# Design review: a nanobody against an ArsR/SmtB transcription factor

The target is a metalloregulator ArsR/SmtB family transcription factor from Alphaproteobacteria.

Target sequence: MRSLASRHRLMILCSLLGGELSVGELGERLGLTQSNLSRHLATLRDEGLVGTRRARTTIYYRITSERVLPILTELYKLFCAEGGVEQGPS

Starting nanobody, numbered sequentially along the chain: DVQLVESGGGSVQAGGSLRLSCAASGRTDAIELVAWFRQAPGKEREFVVAILKSNRLTSYADSVKGRFTISVDNAKDTVYLQMNSLKPEDTAVYYCAAIARIPGTHGLPMYWGLGTQVTVSS

In silico complex, binder last:
Amino acid sequence: MRSLASRHRLMILCSLLGGELSVGELGERLGLTQSNLSRHLATLRDEGLVGTRRARTTIYYRITSERVLPILTELYKLFCAEGGVEQGPS
Amino acid sequence: DVQLVESGGGSVQAGGSLRLSCAASGRTDAIELVAWFRQAPGKEREFVVAILKSNRLTSYADSVKGRFTISVDNAKDTVYLQMNSLKPEDTAVYYCAAIARIPGTHGLPMYWGLGTQVTVSS
Repeated sequence: MRSLASRHRLMILCSLLGGELSVGELGERLGLTQSNLSRHLATLRDEGLVGTRRARTTIYYRITSERVLPILTELYKLFCAEGGVEQGPS
Repeated sequence: DVQLVESGGGSVQAGGSLRLSCAASGRTDAIELVAWFRQAPGKEREFVVAILKSNRLTSYADSVKGRFTISVDNAKDTVYLQMNSLKPEDTAVYYCAAIARIPGTHGLPMYWGLGTQVTVSS
């Protein structure tokens, strides 16, 4: 359970590399239920890895901690590249 | 569909400075993150620095903090690495890398340059 939950949190962070996303957008992108996603987002927020911005009735999440960057670039193949193709020298 | 070309490598005495450039071309609007890695002979490639394009969030490896500075020139699609107070331990091939979100793909491909040599003599 915990390792699966950690994988989902890393996939959320990969989704946020391009900028902020709402909970709805994250759920659609990742195929996660809203309750499951909310738990992961709360954990990421409590750890200081993501922050929020409210726009009317929508809450957007964004990466706020520099600690995310080396983790994702080192683990990129395992979590961010699902369905993608790595290019260049490995 | 993103190409990266590093330049600015060379030889320098310990304590000196070099500025590396990473010029991007192709679908540069799709780049979400740019990073520098380095690899010394006989060692594994190691993280040096990354910058997130959306908010300029930046992370440096502990070994280079205070000595290296990354910057971005969006008008030229170029990322720079200013390397000051160089040490022999910084000798390596330096690679620029980018993560891009290309429309019509399902992943985030990582693109790499061919590298530029940095040699620091004592």

All structures and binding outcomes here are computer predictions, not measurements.

## Round 1: L52F

L52F, in CDR2, is predicted to destabilize the complex severely. The binder's Leu52 sits against a hydrophobic patch formed by target Leu17, Ile63 and Leu69, and with phenylalanine there the binder cannot be placed reliably. The rigid ring is probably too bulky for this space. The starting design stays.

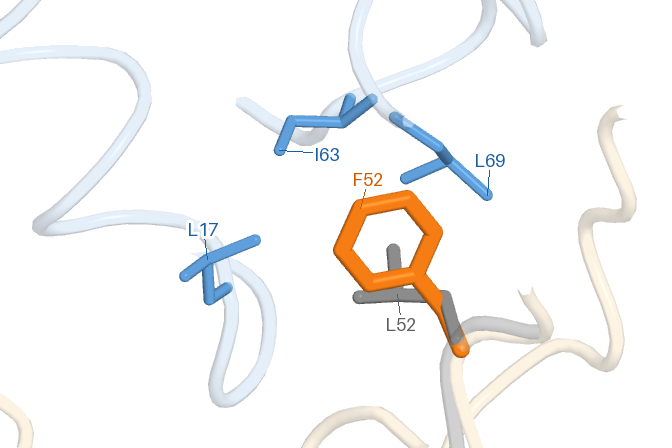
L52F laid onto the earlier pose, with the old side chain gray, the new one orange, and target Leu17, Ile63 and Leu69 blue. Throughout, dashed lines are the polar contacts of just the one model drawn; the description keeps to bonds found in a majority of the models.

## Round 2: L52N/S59K

The CDR2 pair L52N/S59K is expected to hurt badly and is dropped. It makes position 52 polar and replaces the binder's Ser59, which hydrogen-bonds to the backbone of target Glu66, with a long, charged residue. No dependable binding mode emerges, and either mutation could be responsible.

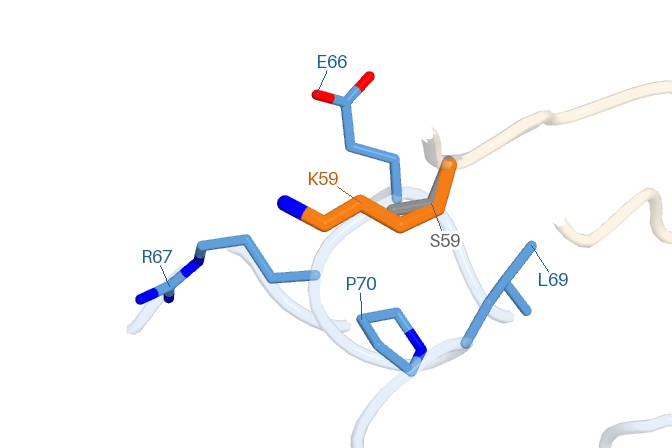
S59K superimposed on the earlier pose, beside target Glu66, Leu69 and Pro70.

## Round 3: L57F/L108T

L57F/L108T is predicted to destabilize the complex, so the starting design stands. In CDR2, Phe57 covers target Thr64, Ser65 and Glu66, just as leucine does. In CDR3, Thr108 keeps a backbone hydrogen bond to target Tyr76 and also bonds to it through its side chain. These contacts do not explain the decline.

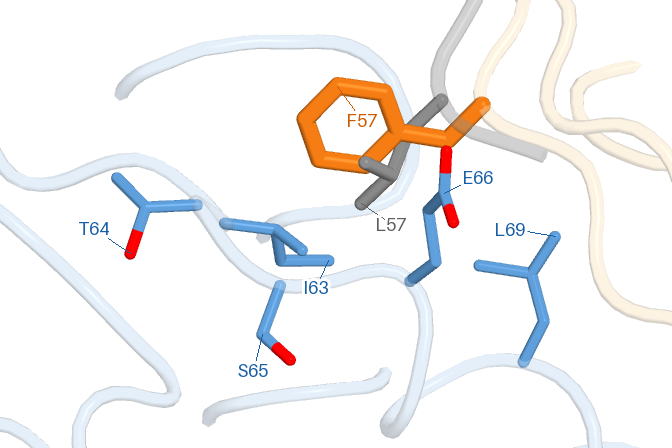
L57F beside the target stretch from Ile63 to Glu66.

## Round 4: S54Y

S54Y, in CDR2, is expected to help, making this the best design so far. Serine only grazes target Leu17, Gly18 and Gly19, whereas tyrosine lies against them. Glycines leave the backbone of this loop accessible, which plausibly suits a broad aromatic ring.

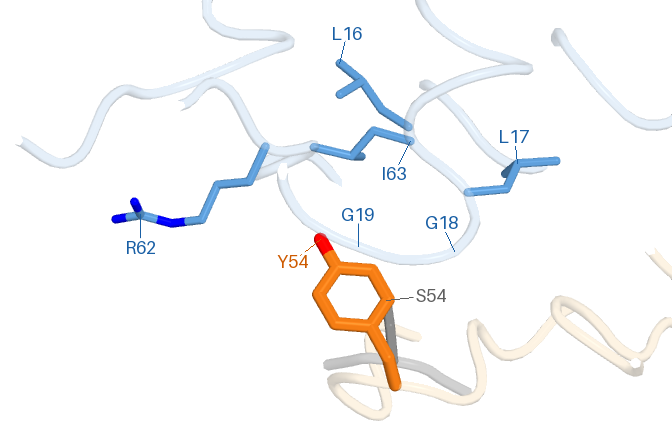
S54Y beside target Leu17, Gly18 and Gly19.

## Round 5: E32Y/L108N

Added to the Tyr54 design, E32Y/L108N is expected to hurt and is not kept. In CDR1, Tyr32 still meets target Leu17 and Gly18 but lacks glutamate's hydrogen bond to the Gly18 backbone. In CDR3, Asn108 swaps leucine's packing against target Cys14 for a hydrogen bond to its backbone, while binder Arg101 loses its own bond there. The cost cannot be assigned to either mutation alone.

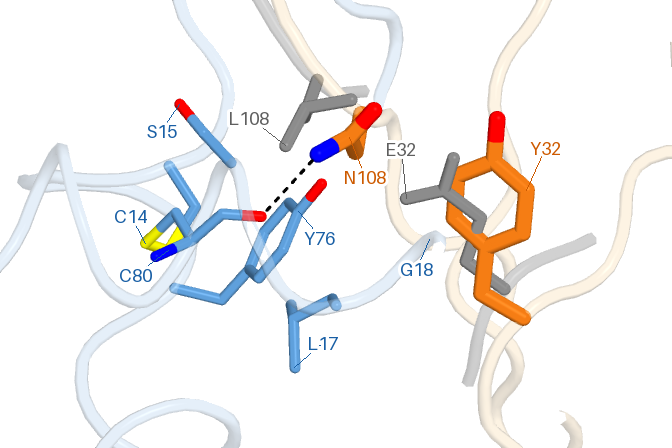
E32Y/L108N with target Cys14, Leu17, Gly18 and Tyr76.

## Round 6: Y54T/R101E

A large destabilization is predicted for Y54T/R101E, which is discarded. The binder gives up both its ring on the target's glycine loop and CDR3's Arg101, which bonds to the backbone of target Cys14. Glutamate might seem a better neighbor for target Arg29, but the variant has no trustworthy pose in which to judge that.

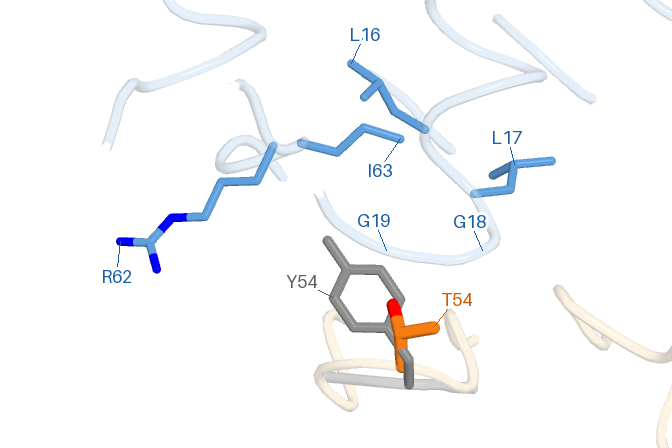
Y54T near target Leu17, Gly18 and Gly19.

## Round 7: Y54K/Y111L

Y54K/Y111L is expected to hurt, leaving the best design so far unchanged. Of the target residues that Tyr54 covers, lysine retains only Gly18. In CDR3, Leu111 loses tyrosine's contact with target Val85, and the bond from binder Glu32 to target Gly18 also disappears. Lost aromatic packing at either site could contribute.

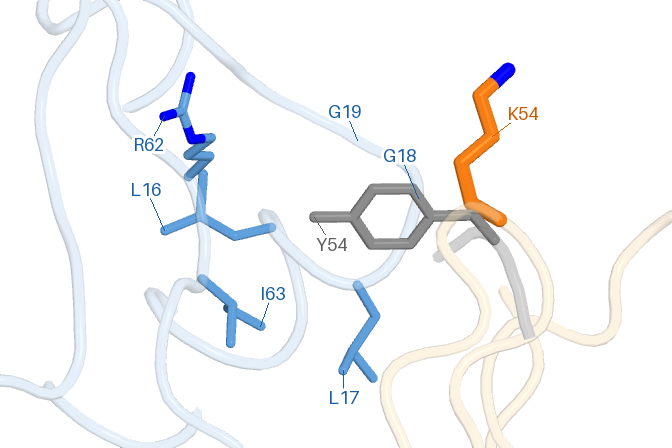
Y54K alongside target Leu17, Gly18 and Gly19.

## Round 8: M110E

The CDR3 mutation M110E is predicted to destabilize the complex. Methionine spans Thr73 and Tyr76 on a target helix, while glutamate holds only Tyr76. A new backbone hydrogen bond from binder Pro109 to that tyrosine does not compensate. This surface probably prefers a nonpolar partner to a carboxylate, and Met110 stays.

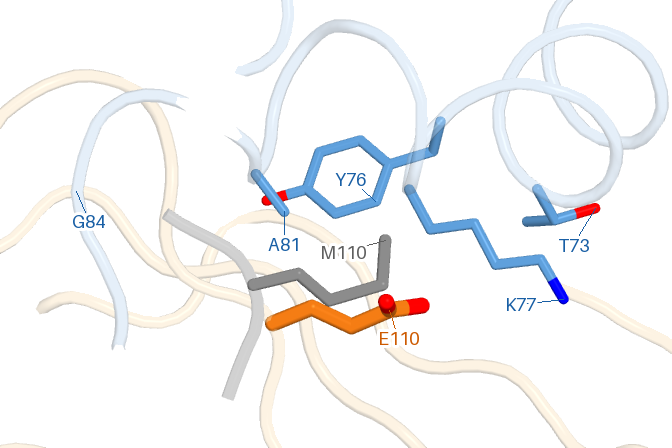
M110E with target Thr73, Tyr76 and Lys77.

## Round 9: I99L/M110L

I99L/M110L, both in CDR3, is expected to hurt and is set aside. Each leucine still touches target Tyr76, but position 99 lets go of target Leu17 and position 110 of target Thr73. Binder Leu52 also parts from target Ile63. Since both mutations preserve hydrophobicity, shape appears to matter at one or both sites.

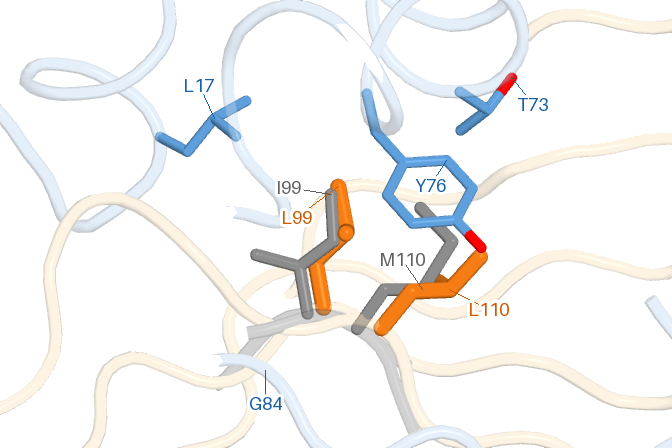
I99L/M110L with target Leu17, Thr73 and Tyr76.

## Round 10: A50T/I99V

The prediction for A50T/I99V is a less stable complex, and neither mutation is retained. In CDR2, Thr50 keeps alanine's contact with target Leu69 and adds a hydrogen bond to target Thr73, but binder Leu33 no longer rests on that threonine. The shorter Val99 loses target Tyr76 and only skims Leu17. The lost packing may outweigh the new bond and the contacts gained nearby.

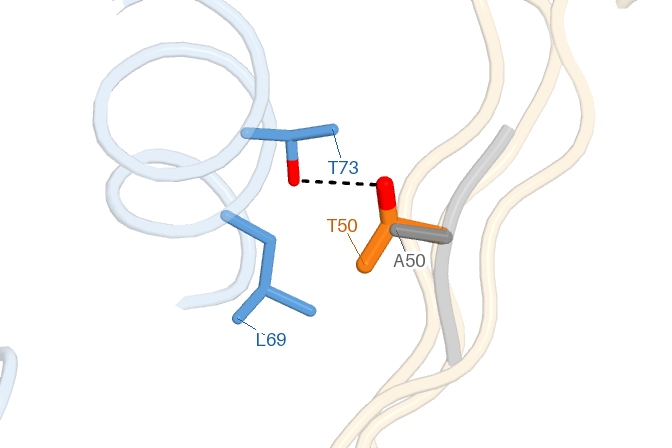
A50T next to target Leu69 and Thr73.

## Round 11: A35G/Y111K

A35G/Y111K is expected to hurt and is not carried forward. CDR1's Ala35 lightly touches target Thr73 and CDR3's Tyr111 rests on target Val85, whereas neither replacement makes a lasting contact. Other interactions fade too, including that of binder Leu52 with target Leu69. Both variants lacking Tyr111 fare worse, but neither isolates its role.

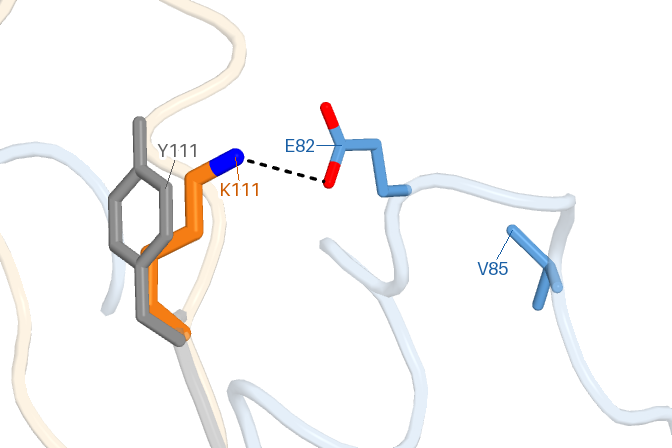
Y111K near target Glu82 and Val85.

## Round 12: L33T

L33T, in CDR1, is predicted to destabilize the complex greatly. Leucine presses against target Thr73, while the shorter, more polar threonine only brushes it and target Leu17. With no other mutation involved, the result suggests that this position needs hydrophobic reach. The binder keeps Leu33.

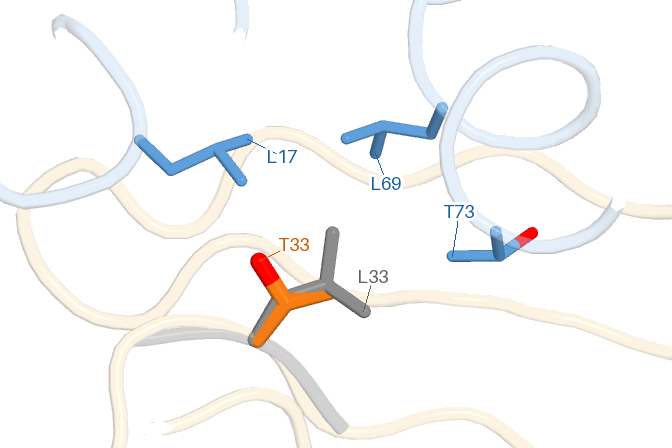
L33T among target Leu17, Leu69 and Thr73.

## Round 13: S59N/R101S

S59N/R101S is expected to hurt severely and is dropped. Both original side chains hydrogen-bond to the target backbone, Ser59 at Glu66 and Arg101 at Cys14. Without them the binder finds no convincing placement. Disrupting those bonds is a possible cause, though their shares cannot be separated.

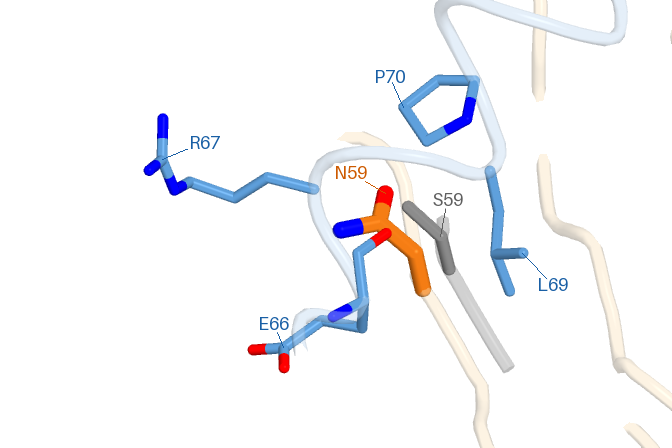
S59N beside target Glu66, Leu69 and Pro70.

## Round 14: L57V

For L57V, the predicted destabilization is large, so leucine stays. The binder's Leu57 lies along target Ile63, Thr64, Ser65 and Glu66, but valine reaches only Glu66. Binder Asn55 gains a hydrogen bond to the backbone of target Ile63, apparently a poor substitute for that broad packing.

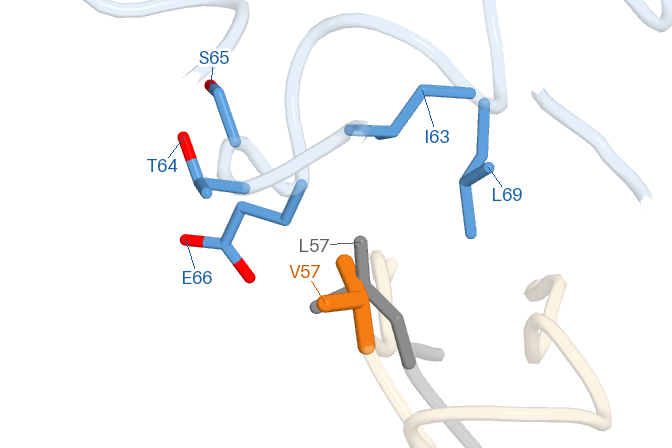
L57V along target Ile63, Thr64, Ser65 and Glu66.

## Round 15: S59R

S59R is expected to hurt and is not adopted. Arginine touches target Glu66 and Pro70, but forfeits serine's hydrogen bond to the Glu66 backbone and its contact with target Leu69. A small hydroxyl side chain seems to fit best, consistent with the lysine and asparagine variants in rounds 2 and 13.

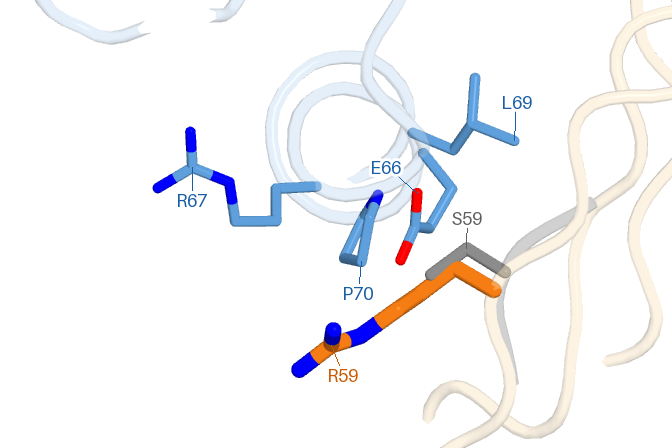
S59R with target Glu66, Leu69 and Pro70.

## Round 16: E32Y/P109R

E32Y/P109R is predicted to stabilize the complex and joins S54Y in the best design so far. The local contacts explain little: Tyr32 stays on target Leu17 and Gly18 without glutamate's hydrogen bond, and CDR3's Arg109 grazes target Gly83 much as proline grazes Gly84.

The pose shifts, however. Binder Tyr54 and Asn55 now hydrogen-bond to the backbone of target Ile63, and framework Phe37 meets target Glu74. Losses include the bond from binder Arg101 to target Cys14 and the contact of binder Ile99 with target Leu17. The benefit may come from this repositioning, with neither mutation individually credited.

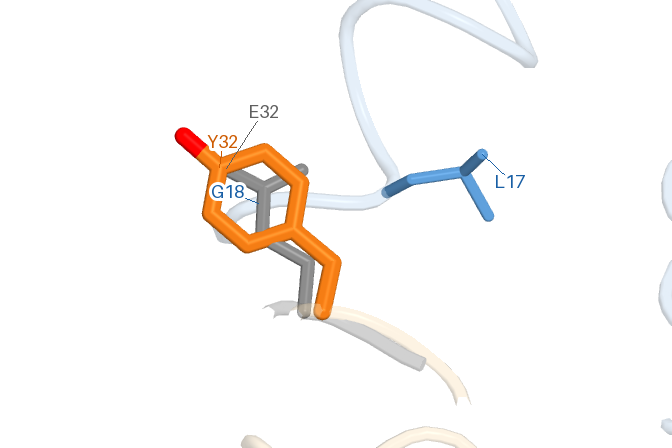
E32Y beside target Leu17 and Gly18.

## Round 17: Y32G/T58A

Y32G/T58A leaves predicted stability essentially unchanged, and the round 16 design stands. The binder's Gly32 scarcely reaches target Leu17 and Gly18, while position 58 in CDR2 remains peripheral. Binder Tyr54 trades its packing on Leu17 and Gly18 for contact with target Glu20 and a bond to the backbone of target Leu16. The Tyr32 ring may be dispensable, or this rearrangement may offset its loss.

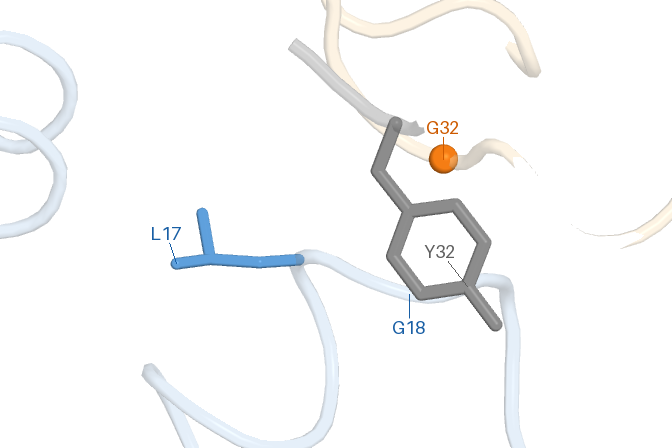
Y32G next to target Leu17 and Gly18.

## Round 18: K53M/L108N

K53M/L108N is expected to help, and both mutations are kept. Position 53 in CDR2 makes no persistent target contact as either residue. The binder's Asn108 gives up leucine's contact with target Leu17, stays against target Tyr76, and hydrogen-bonds to both that tyrosine and the backbone of target Cys14. These bonds are a plausible source of the gain, although an indirect effect of Met53 cannot be excluded.

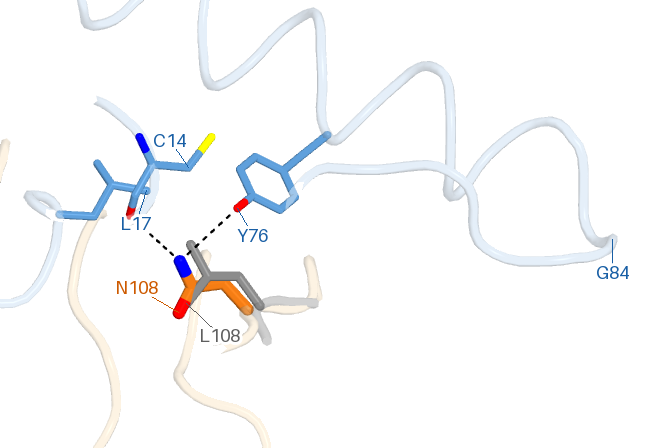
L108N with target Cys14, Leu17 and Tyr76.

## The resulting design

The best design overall comes from round 18 and carries E32Y/K53M/S54Y/L108N/P109R. Its interface is modelled with confidence, and the complex is predicted to be far more stable than at the start.

Final sequence: DVQLVESGGGSVQAGGSLRLSCAASGRTDAIYLVAWFRQAPGKEREFVVAILMYNRLTSYADSVKGRFTISVDNAKDTVYLQMNSLKPEDTAVYYCAAIARIPGTHGNRMYWGLGTQVTVSS

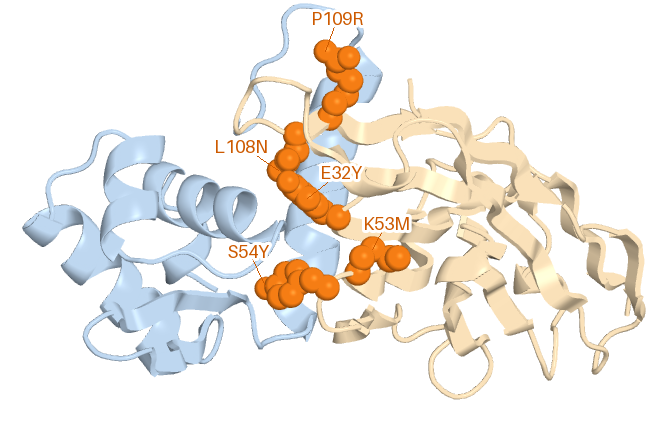
The whole final complex, with the target pale blue, the binder pale orange and the side chains that differ from the start as orange spheres.

## What this target wants from a binder

The predictions favor closely fitted aliphatic side chains at the core: binder Leu33 on target Thr73, Leu52 against target Leu17, Ile63 and Leu69, and Leu57 along target Ile63 to Glu66. The evidence here is strongest, because L33T, L52F and L57V each carry a large predicted penalty alone. Against target Thr73 and Tyr76, binder Met110 and Ile99 are preferred, although Ile99 is only tested in pairs. The binder's framework residues Phe37, Arg45, Phe47 and Trp112 also meet this helix but are untested.

Around that core, the predictions favor engaging the target's backbone, with a tyrosine at binder position 54 over the glycine loop and a small serine at 59 bonding to Glu66. Asparagine at 108 appears to suit target Cys14 and Tyr76, but context matters: E32Y/L108N is expected to hurt in round 5, yet both mutations belong to the final design, alongside P109R and K53M.

The predictions argue against shortening Leu33 or Leu57, enlarging Leu52 or Ser59, and placing an acid at 110. Replacing binder Arg101 or Tyr111 calls for caution, though the evidence comes only from paired mutations. An added hydrogen bond is not expected to repay the loss of core packing.